# Fitting an antibody to a viral DUF4326 protein

A tyrosine in one of the target's loops lay surrounded by antibody side chains, a few residues along from a pair of glycines and a methionine. Our target was a DUF4326 domain-containing protein from Vapseptimavirus VAP7, possibly just one domain of it, and our binder was an antibody Fv.

The target: MAKCKAVHKNFNKYDVYIGRGGMWGNYAFEEGMTRSQAIAAYEKYLLADELLMAQLPTLIGKRLGCYCRREDDPTKSKPCHGDIIAKYVNRLGNPFFKSFTKRIMGLHRKHFPNSGVTIP

The starting antibody: VH: QVQLVQSGGGVVQPRRSLRLSCAASGFTFSHYFMHWVRQAPGKGLEWVAVILHNPGHTYYADSVKGRFTVSRDNSKNTLYLQMNSLRAEDTSVYYCARFNPLPLPSGYYTYAIDTWGQGTLVTVSS VL: QPVLTQPPSASGSPGQRVTISCSGSSSDIGDLDINWYQQLPGTAPKLLIYSDDNRPSGVPDRFSGSKSGTSASLAISGLQSEDEAVYYCAALGESLNSPAVFGGGTKLTVL

Computed backbone of the complex, before any changes:
Amino acid sequence: MAKCKAVHKNFNKYDVYIGRGGMWGNYAFEEGMTRSQAIAAYEKYLLADELLMAQLPTLIGKRLGCYCRREDDPTKSKPCHGDIIAKYVNRLGNPFFKSFTKRIMGLHRKHFPNSGVTIP
Amino acid sequence: QVQLVQSGGGVVQPRRSLRLSCAASGFTFSHYFMHWVRQAPGKGLEWVAVILHNPGHTYYADSVKGRFTVSRDNSKNTLYLQMNSLRAEDTSVYYCARFNPLPLPSGYYTYAIDTWGQGTLVTVSS
Amino acid sequence: QPVLTQPPSASGSPGQRVTISCSGSSSDIGDLDINWYQQLPGTAPKLLIYSDDNRPSGVPDRFSGSKSGTSASLAISGLQSEDEAVYYCAALGESLNSPAVFGGGTKLTVL
């Protein structure tokens, strides 16, 4: 199963925009945070948001467009909240995370009852 | 059909308050970010505020920060803008608008403001 | 936060092609997803183009968008009298907690 990953939108094709202004922006960020603090804050924010968690299945195998990760130049690549999104998306369908997959698919069906999205 | 129907405008004196409403229908309101955008007479569009699907997260343009409050009641499918300490420069048509996923040729989605209410005129006049 | 600059006016005759430009105050408009809105007199804006060059359902294909380098463009071919409107470019974006910026608008007159 193809892994979800964050890519730089200006240097790579991407499938889903995750920057500011979109659904997947880091709205847990507060001025004065370090990058590490902003990423940790995003993880708590994501895990607490039932609608975002319900949408994780739509991101399986997708390239998440941000301004941080550089596959073309790893020396300029920086961690971002897209890494957190990808981490939890990539647990879906993994046999070590069966209860997580069941919970997320339950949320997905609750919020999107007409969706045809399945875990391969 | 997706529809945003606005109400609550009018003529008010400076330093007074006014509350605008925007009633949504034809979509699952609780799933969408909602925006307010205003337009002064004869002028262009100015973004005012956004509220996320999670009502605790709000953001404002600097020109209104501290005076305006955006809120939503997901059980009533209604978006609000509370405007306090109104000034003459707040005179505008106020639009509510939906932030919507839109398809890309790849089969995936991006986001844009796509659906606008009809607009509500607020006139701040001494 | 970027400033989006448009010419204040444009004109064309019926059947002609008109292009309306949108440029950023910084060199970085290429990093922004550019949307275009049409506002007919006395009405709310309507989305014409999103993500630089995509048309929503119901927008005729004579409306097209493009972006290169430091500039975005809206082109209207086969100009019609009902195209007389104000056209806004908009960016969704890169500013922390500033999800939308609008250009100043271009008033299109059909001669």
């Amino acid at each position: 199963m193809a892994k979800c990953k964050a890519v730089h939108k200006n240097f790579n094709k991407y499938d889903v925009y995750i920057g500011r202004g979109g659904m997947w922006g880091n709205y847990a960020f507060e001025e004065g945070m370090t990058r590490s603090q902003a990423i940790a804050a995003y993880e708590k924010y994501l895990l607490a948001d039932e609608l975002l968690m319900a949408q994780l299945p739509t991101l399986i195998g997708k390239r998440l467009g941000c301004y941080c990760r550089r596959e073309d130049d790893p020396t300029k690549s920086k961690p971002c909240h897209g890494d957190i999104i990808a981490k939890y998306v990539n647990r879906l369908g993994n046999p070590f995370f069966k209860s997580f997959t069941k919970r997320i698919m339950g949320l997905h069906r609750k919020h999107f009852p007409n969706s045809g999205v399945t875990i391969p | 059909q997706v529809q945003l129907v606005q109400s609550g405008g009018g003529v008010v004196q400076p330093r007074r308050s006014l509350r605008l409403s925007c009633a949504a229908s034809g979509f699952t309101f609780s799933h969408y970010f909602m925006h307010w955008v205003r337009q002064a007479p004869g002028k262009g569009l100015e973004w005012v505020a956004v509220i996320l699907h999670n009502p605790g997260h709000t953001y404002y343009a600097d020109s209104v920060k501290g005076r305006f409050t955006v809120s939503r009641d997901n059980s009533k499918n209604t978006l609000y803008l509370q405007m306090n300490s109104l000034r003459a420069e707040d005179t505008s048509v106020y639009y509510c608008a939906r932030f919507n996923p839109l398809p890309l040729p790849s089969g995936y989605y991006t986001y844009a403001i796509d659906t606008w209410g009809q607009g509500t005129l607020v006139t701040v006049s001494s | 936060q970027p400033v989006l600059t448009q010419p204040p006016s444009a004109s064309g005759s019926p059947g002609q092609r008109v292009t309306i430009s949108c440029s950023g105050s910084s060199s970085d408009i290429g990093d922004l997803d550019i949307n275009w809105y049409q506002q007919l007199p006395g009405t709310a804006p309507k989305l014409l183009i999103y993500s630089d060059d995509n048309r929503p359902s119901g927008v005729p294909d004579r409306f097209s968008g493009s972006k290169s380098g430091t500039s975005a463009s809206l082109a209207i071919s086969g100009l019609q009298s009902e195209d007389e409107a104000v056209y806004y470019c908009a960016a969704l974006g890169e500013s922390l907690n500033s999800p939308a910026v609008f250009g100043g608008g271009t008033k299109l007159t059909v001669l």

Every structure and every effect on binding here was a computational prediction, not a measurement. Numbering runs sequentially along each chain rather than by an antibody scheme.

That tyrosine was target Y27, and at the start heavy F33, L52 and Y59 leaned against it. Heavy CDR3 reached over target G21, G22 and M23, while the light chain met target K9, R20 and Y67. At each step a script made one change to the baseline, the best design so far.

## Step 1: heavy P101->S

With heavy P101->S, predicted binding was stronger, and serine entered the baseline. Neither residue at this CDR3 position held a steady target contact, but heavy Y111 newly reached target Y17 and G22. Removing proline's backbone constraint may have let the loop settle differently.

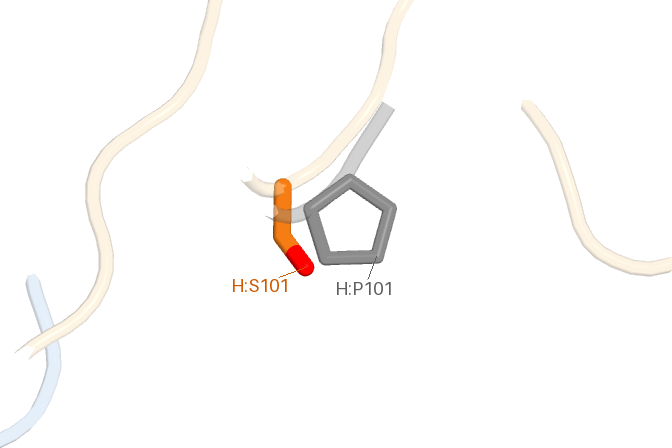
Heavy P101->S, old side chain gray and new orange; target residues are blue in close-ups, but none lies near enough here. Each close-up shows one of several predicted models, with close polar atoms joined by dashes; a bond that most other predictions lack is treated as absent in the text.

## Step 2: heavy Y111->I

Heavy Y111->I ranked worse and was dropped. The CDR3 tyrosine had covered target Y17, G22 and M23, whereas isoleucine met only G21 and G22. A broad ring probably spanned this surface better than a short, branched chain.

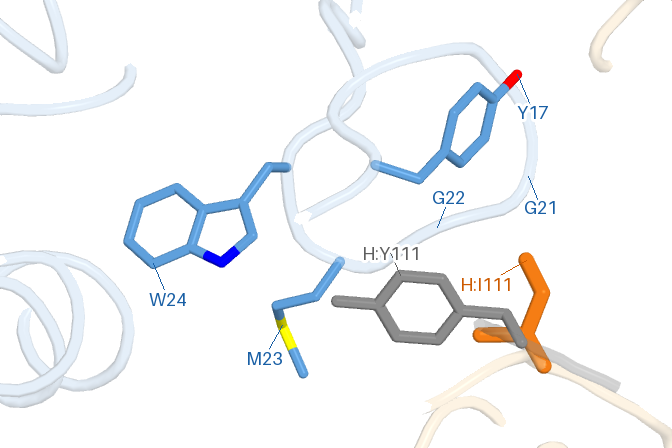
Heavy Y111->I with target Y17, G21, G22 and M23.

## Step 3: heavy H31->R

The modelled interface deteriorated sharply with heavy H31->R, so histidine stayed. From CDR1 it had nestled against target L51, H111 and F112. With arginine, the antibody could not be placed reliably, so we can only suspect that a long, charged chain suited this largely nonpolar patch poorly.

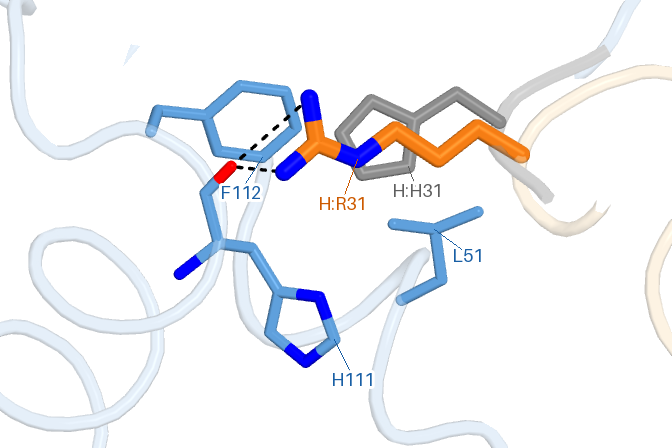
Heavy H31->R with target L51, H111 and F112.

## Step 4: heavy P103->I

Heavy P103->I ranked far better and became the baseline. Neither side chain made lasting contact with the target. Elsewhere, heavy Y109 gained contact with target V16 and a hydrogen bond to the T58 backbone, and heavy H31 bonded to target H111, although heavy F99 left target G21 and G22. The benefit was presumably indirect, through a reshaped CDR3.

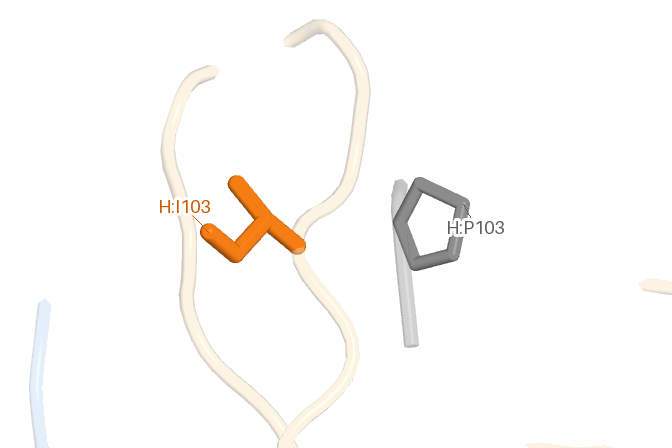
Heavy P103->I, the old binder laid onto the new pose, with no target residue near enough to draw.

## Step 5: heavy L52->F

Predicted binding was much weaker with heavy L52->F, which was discarded. The CDR2 leucine had rested against target Y27, and phenylalanine left the binding arrangement uncertain. Perhaps there was no room for a larger residue.

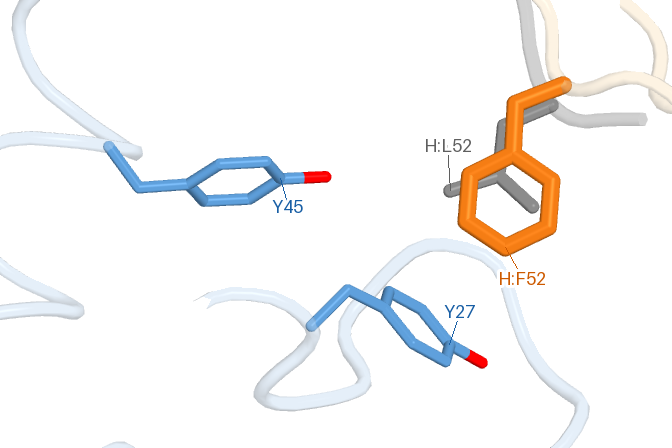
Heavy L52->F with target Y27 and Y45.

## Step 6: heavy Y59->E

Heavy Y59->E was predicted to destabilize the complex severely, and the baseline stood. This CDR2 position traded its contact with target Y27 for a salt bridge to R20. Light L96 also lost target Y27, and heavy Y109 its bond to the target T58 backbone. The new charge pair apparently could not repay the lost packing.

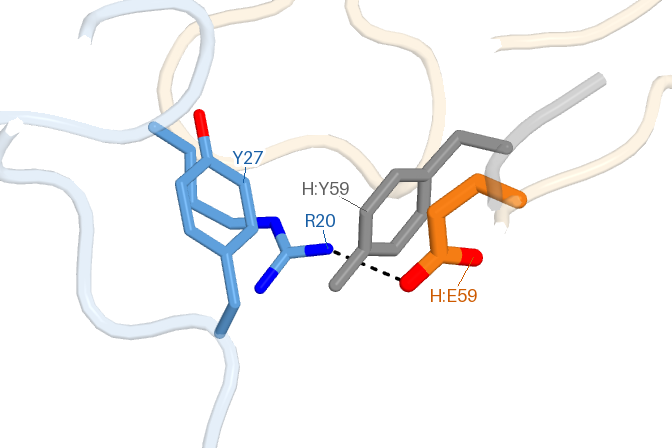
Heavy Y59->E with target R20 and Y27.

## Step 7: light D31->M

Light D31->M was predicted to be harmless but no help, and was not adopted. The CDR1 aspartate had only grazed target K9, N10 and Y14. Methionine lay against target N10, a contact that seemed to add little.

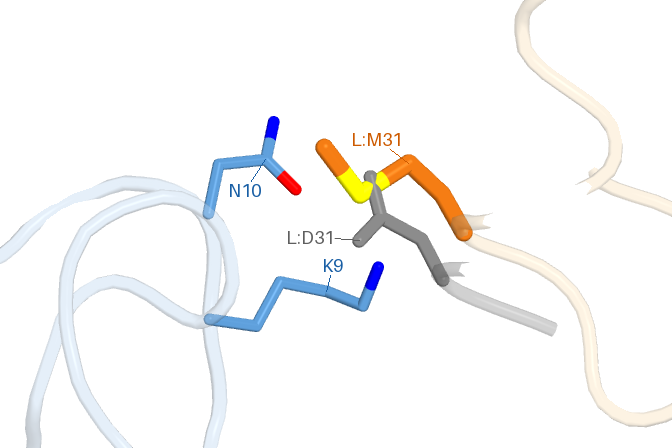
Light D31->M with target K9 and N10.

## Step 8: heavy F33->P

Heavy F33->P ranked far worse and was rejected. The CDR1 phenylalanine had bridged target G22, M23 and Y27, while proline gave no dependable model of the complex. Losing the aromatic ring, constraining the backbone, or both could have been responsible.

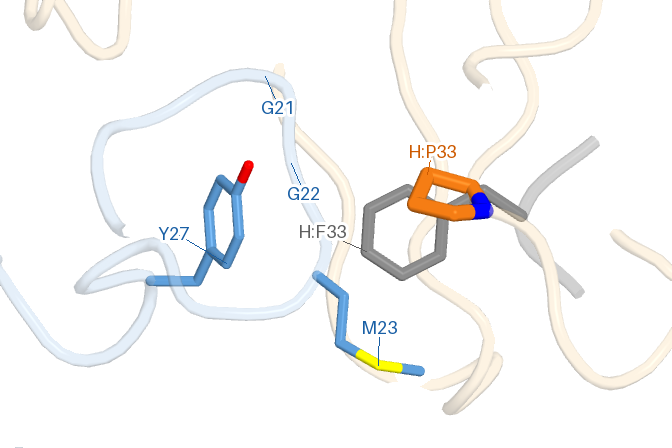
Heavy F33->P with target G21, G22, M23 and Y27.

## Step 9: light D31->G

The modelled interface improved with light D31->G, which joined the baseline. Aspartate's glancing contacts with target K9, N10 and Y14 shrank to a brush with K9, which hardly explained the gain. Since methionine had also removed the charge without helping, glycine's small size or flexibility seemed the likelier cause.

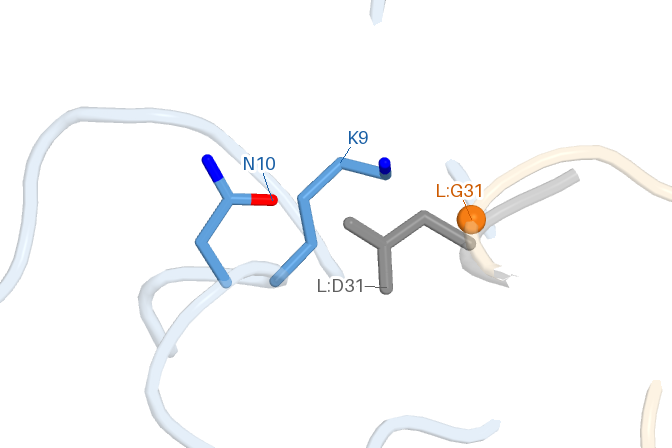
Light D31->G with target K9 and N10.

## Step 10: heavy Y108->F

Heavy Y108->F weakened predicted binding, so tyrosine remained. Both rings lay against target Y14 and D15, leaving the difference unexplained by contacts. This CDR3 tyrosine had hydrogen-bonded to target K62 in the starting model, so its hydroxyl may have suited the polar surroundings.

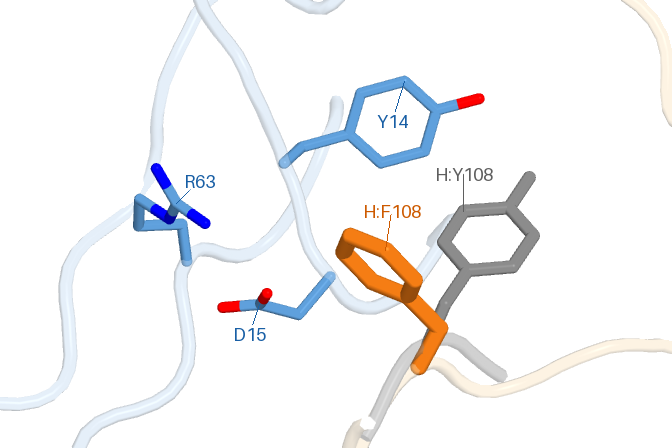
Heavy Y108->F with target Y14, D15 and R63.

## Step 11: heavy H57->W

Heavy H57->W was predicted to be very harmful and was set aside. Tryptophan kept the CDR2 histidine's contacts with target Y27 and Y45 and added A28. Despite other gains, hydrogen bonds from heavy H31 to target H111 and from heavy G107 to target K62 vanished, and heavy Y109 left target V16. The bulkier ring may have shifted the antibody at the expense of distant contacts.

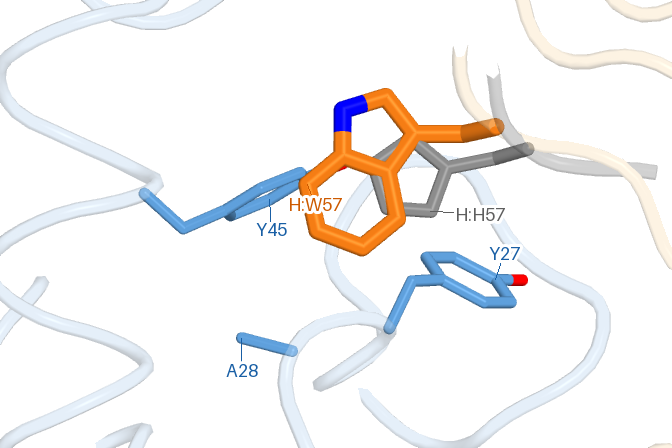
Heavy H57->W with target Y27, A28 and Y45.

## Step 12: light E94->M

With light E94->M the modelled interface deteriorated greatly, and glutamate stayed. From light CDR3 it had formed a salt bridge with target K9, touched Y17 and Y67, and hydrogen-bonded to Y67. Methionine, similar in length but uncharged, held none of these, suggesting that the carboxylate anchored this position.

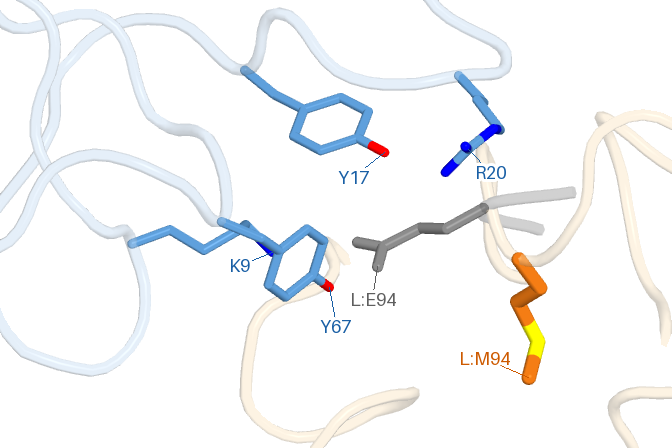
Light E94->M with target K9, Y17, R20 and Y67.

## Step 13: heavy Y109->R

Heavy Y109->R was predicted to stabilize the complex and was carried forward. Arginine preserved this CDR3 position's backbone pairing with target D15, its contact with V16 and its hydrogen bonds to T58, and now also lay against T58. Heavy F99 regained target G22, while heavy G107 lost its bond to target K62. A flexible chain with a polar tip may have followed this surface more closely than the ring.

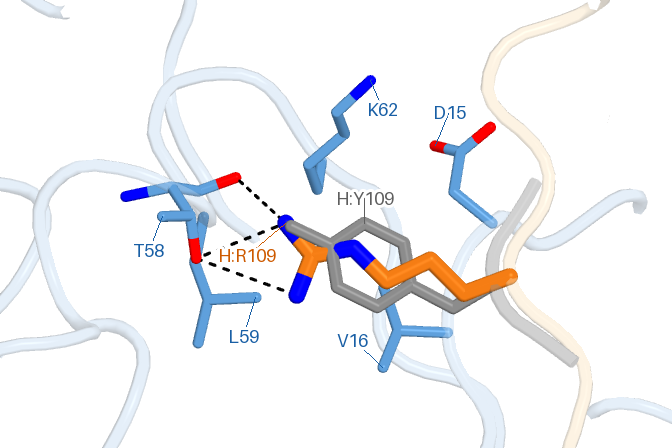
Heavy Y109->R with target D15, V16, T58 and K62.

## Step 14: light L92->R

Light L92->R ranked worse, leaving the baseline unchanged. The CDR3 leucine had covered target Y17 and G21. Arginine kept Y17 but brought a positive charge near target K9, and light E94 lost its salt bridge to that lysine. Repulsion probably contributed.

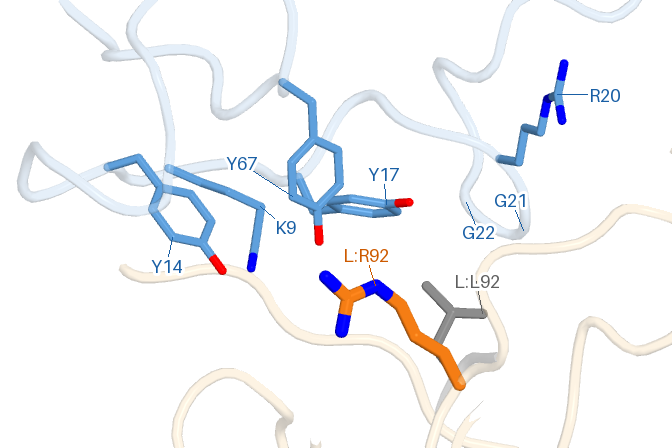
Light L92->R with target K9, Y17 and G21.

## Step 15: heavy F33->H

Predicted binding fell steeply with heavy F33->H, so phenylalanine was retained. Of target G22, M23 and Y27, histidine reached only M23, and polar contacts elsewhere gave way too. Taken with the proline result, this suggested a need for a sizeable nonpolar ring.

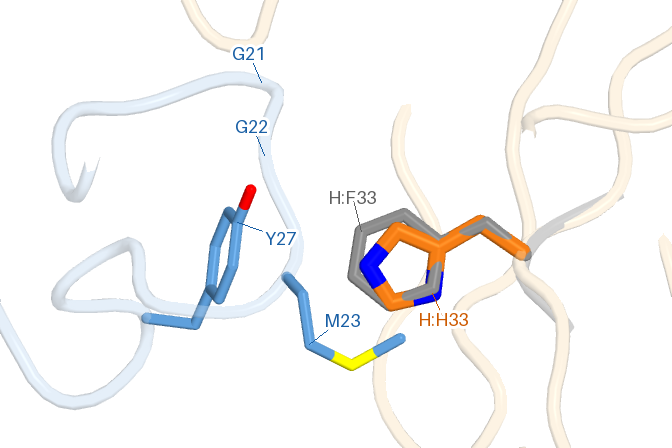
Heavy F33->H with target G21, G22, M23 and Y27.

## Step 16: light L92->E

Light L92->E ranked far worse and was not kept. Glutamate lost leucine's hold on target Y17 and G21 and found no steady partner, while heavy H57 and R109 lost bonds to the target backbone. With both charges disfavored, nonpolar packing looked like this position's job.

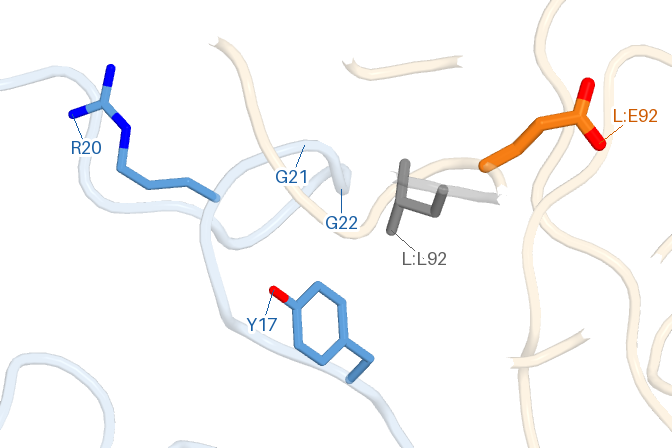
Light L92->E with target Y17, R20, G21 and G22.

## Step 17: light E94->D

Light E94->D was predicted to be harmful, and the baseline held. Aspartate merely skimmed target R20, giving up glutamate's contacts with K9, Y17 and Y67. The charge was the same but the chain was a carbon shorter, so reach apparently mattered too.

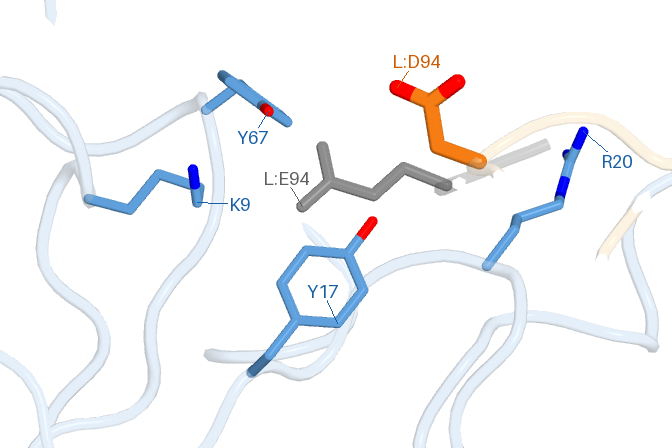
Light E94->D with target K9, Y17, R20 and Y67.

## The resulting design

The best design was the baseline set at step 13, carrying heavy P101->S/P103->I/Y109->R and light D31->G. It ranked far better than the start, and its interface was predicted with confidence.

Its sequence: VH: QVQLVQSGGGVVQPRRSLRLSCAASGFTFSHYFMHWVRQAPGKGLEWVAVILHNPGHTYYADSVKGRFTVSRDNSKNTLYLQMNSLRAEDTSVYYCARFNSLILPSGYRTYAIDTWGQGTLVTVSS VL: QPVLTQPPSASGSPGQRVTISCSGSSSDIGGLDINWYQQLPGTAPKLLIYSDDNRPSGVPDRFSGSKSGTSASLAISGLQSEDEAVYYCAALGESLNSPAVFGGGTKLTVL

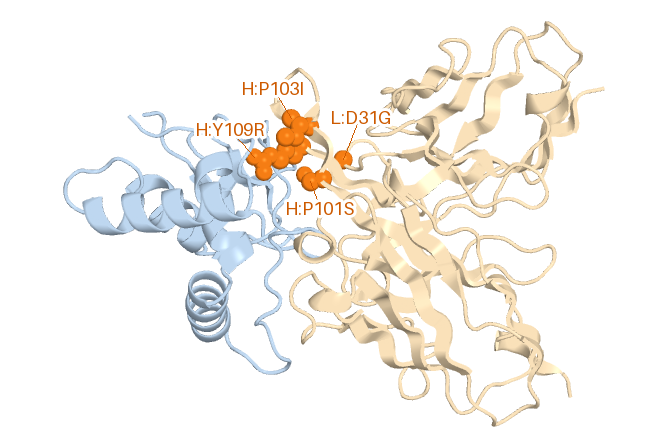
The whole final complex, target pale blue and binder pale orange, with side chains that differ from the start as orange spheres.

## What the predictions favored

So what did this target want? Around target G22, M23 and Y27, the predictions favored closely fitted packing: aromatic rings at heavy F33, Y59 and Y111, leucine at heavy 52 and histidine at heavy 57. Heavy H31 suited the patch of target L51, H111 and F112.

Near target K9, Y17 and Y67, they favored a full-length glutamate at light 94, supported by nonpolar light L92 and tiny light G31. Along target Y14 to V16 and T58, they preferred tyrosine at heavy 108 and arginine at heavy 109. Behind the contact surface, serine at heavy 101 and isoleucine at heavy 103 outranked proline.

The changes to avoid, by these predictions, were extra bulk at heavy 52 or 57, loss of the large contacting rings or of heavy Y108's hydroxyl, arginine at heavy 31, either charge at light 92, and a shortened or neutral side chain at light 94.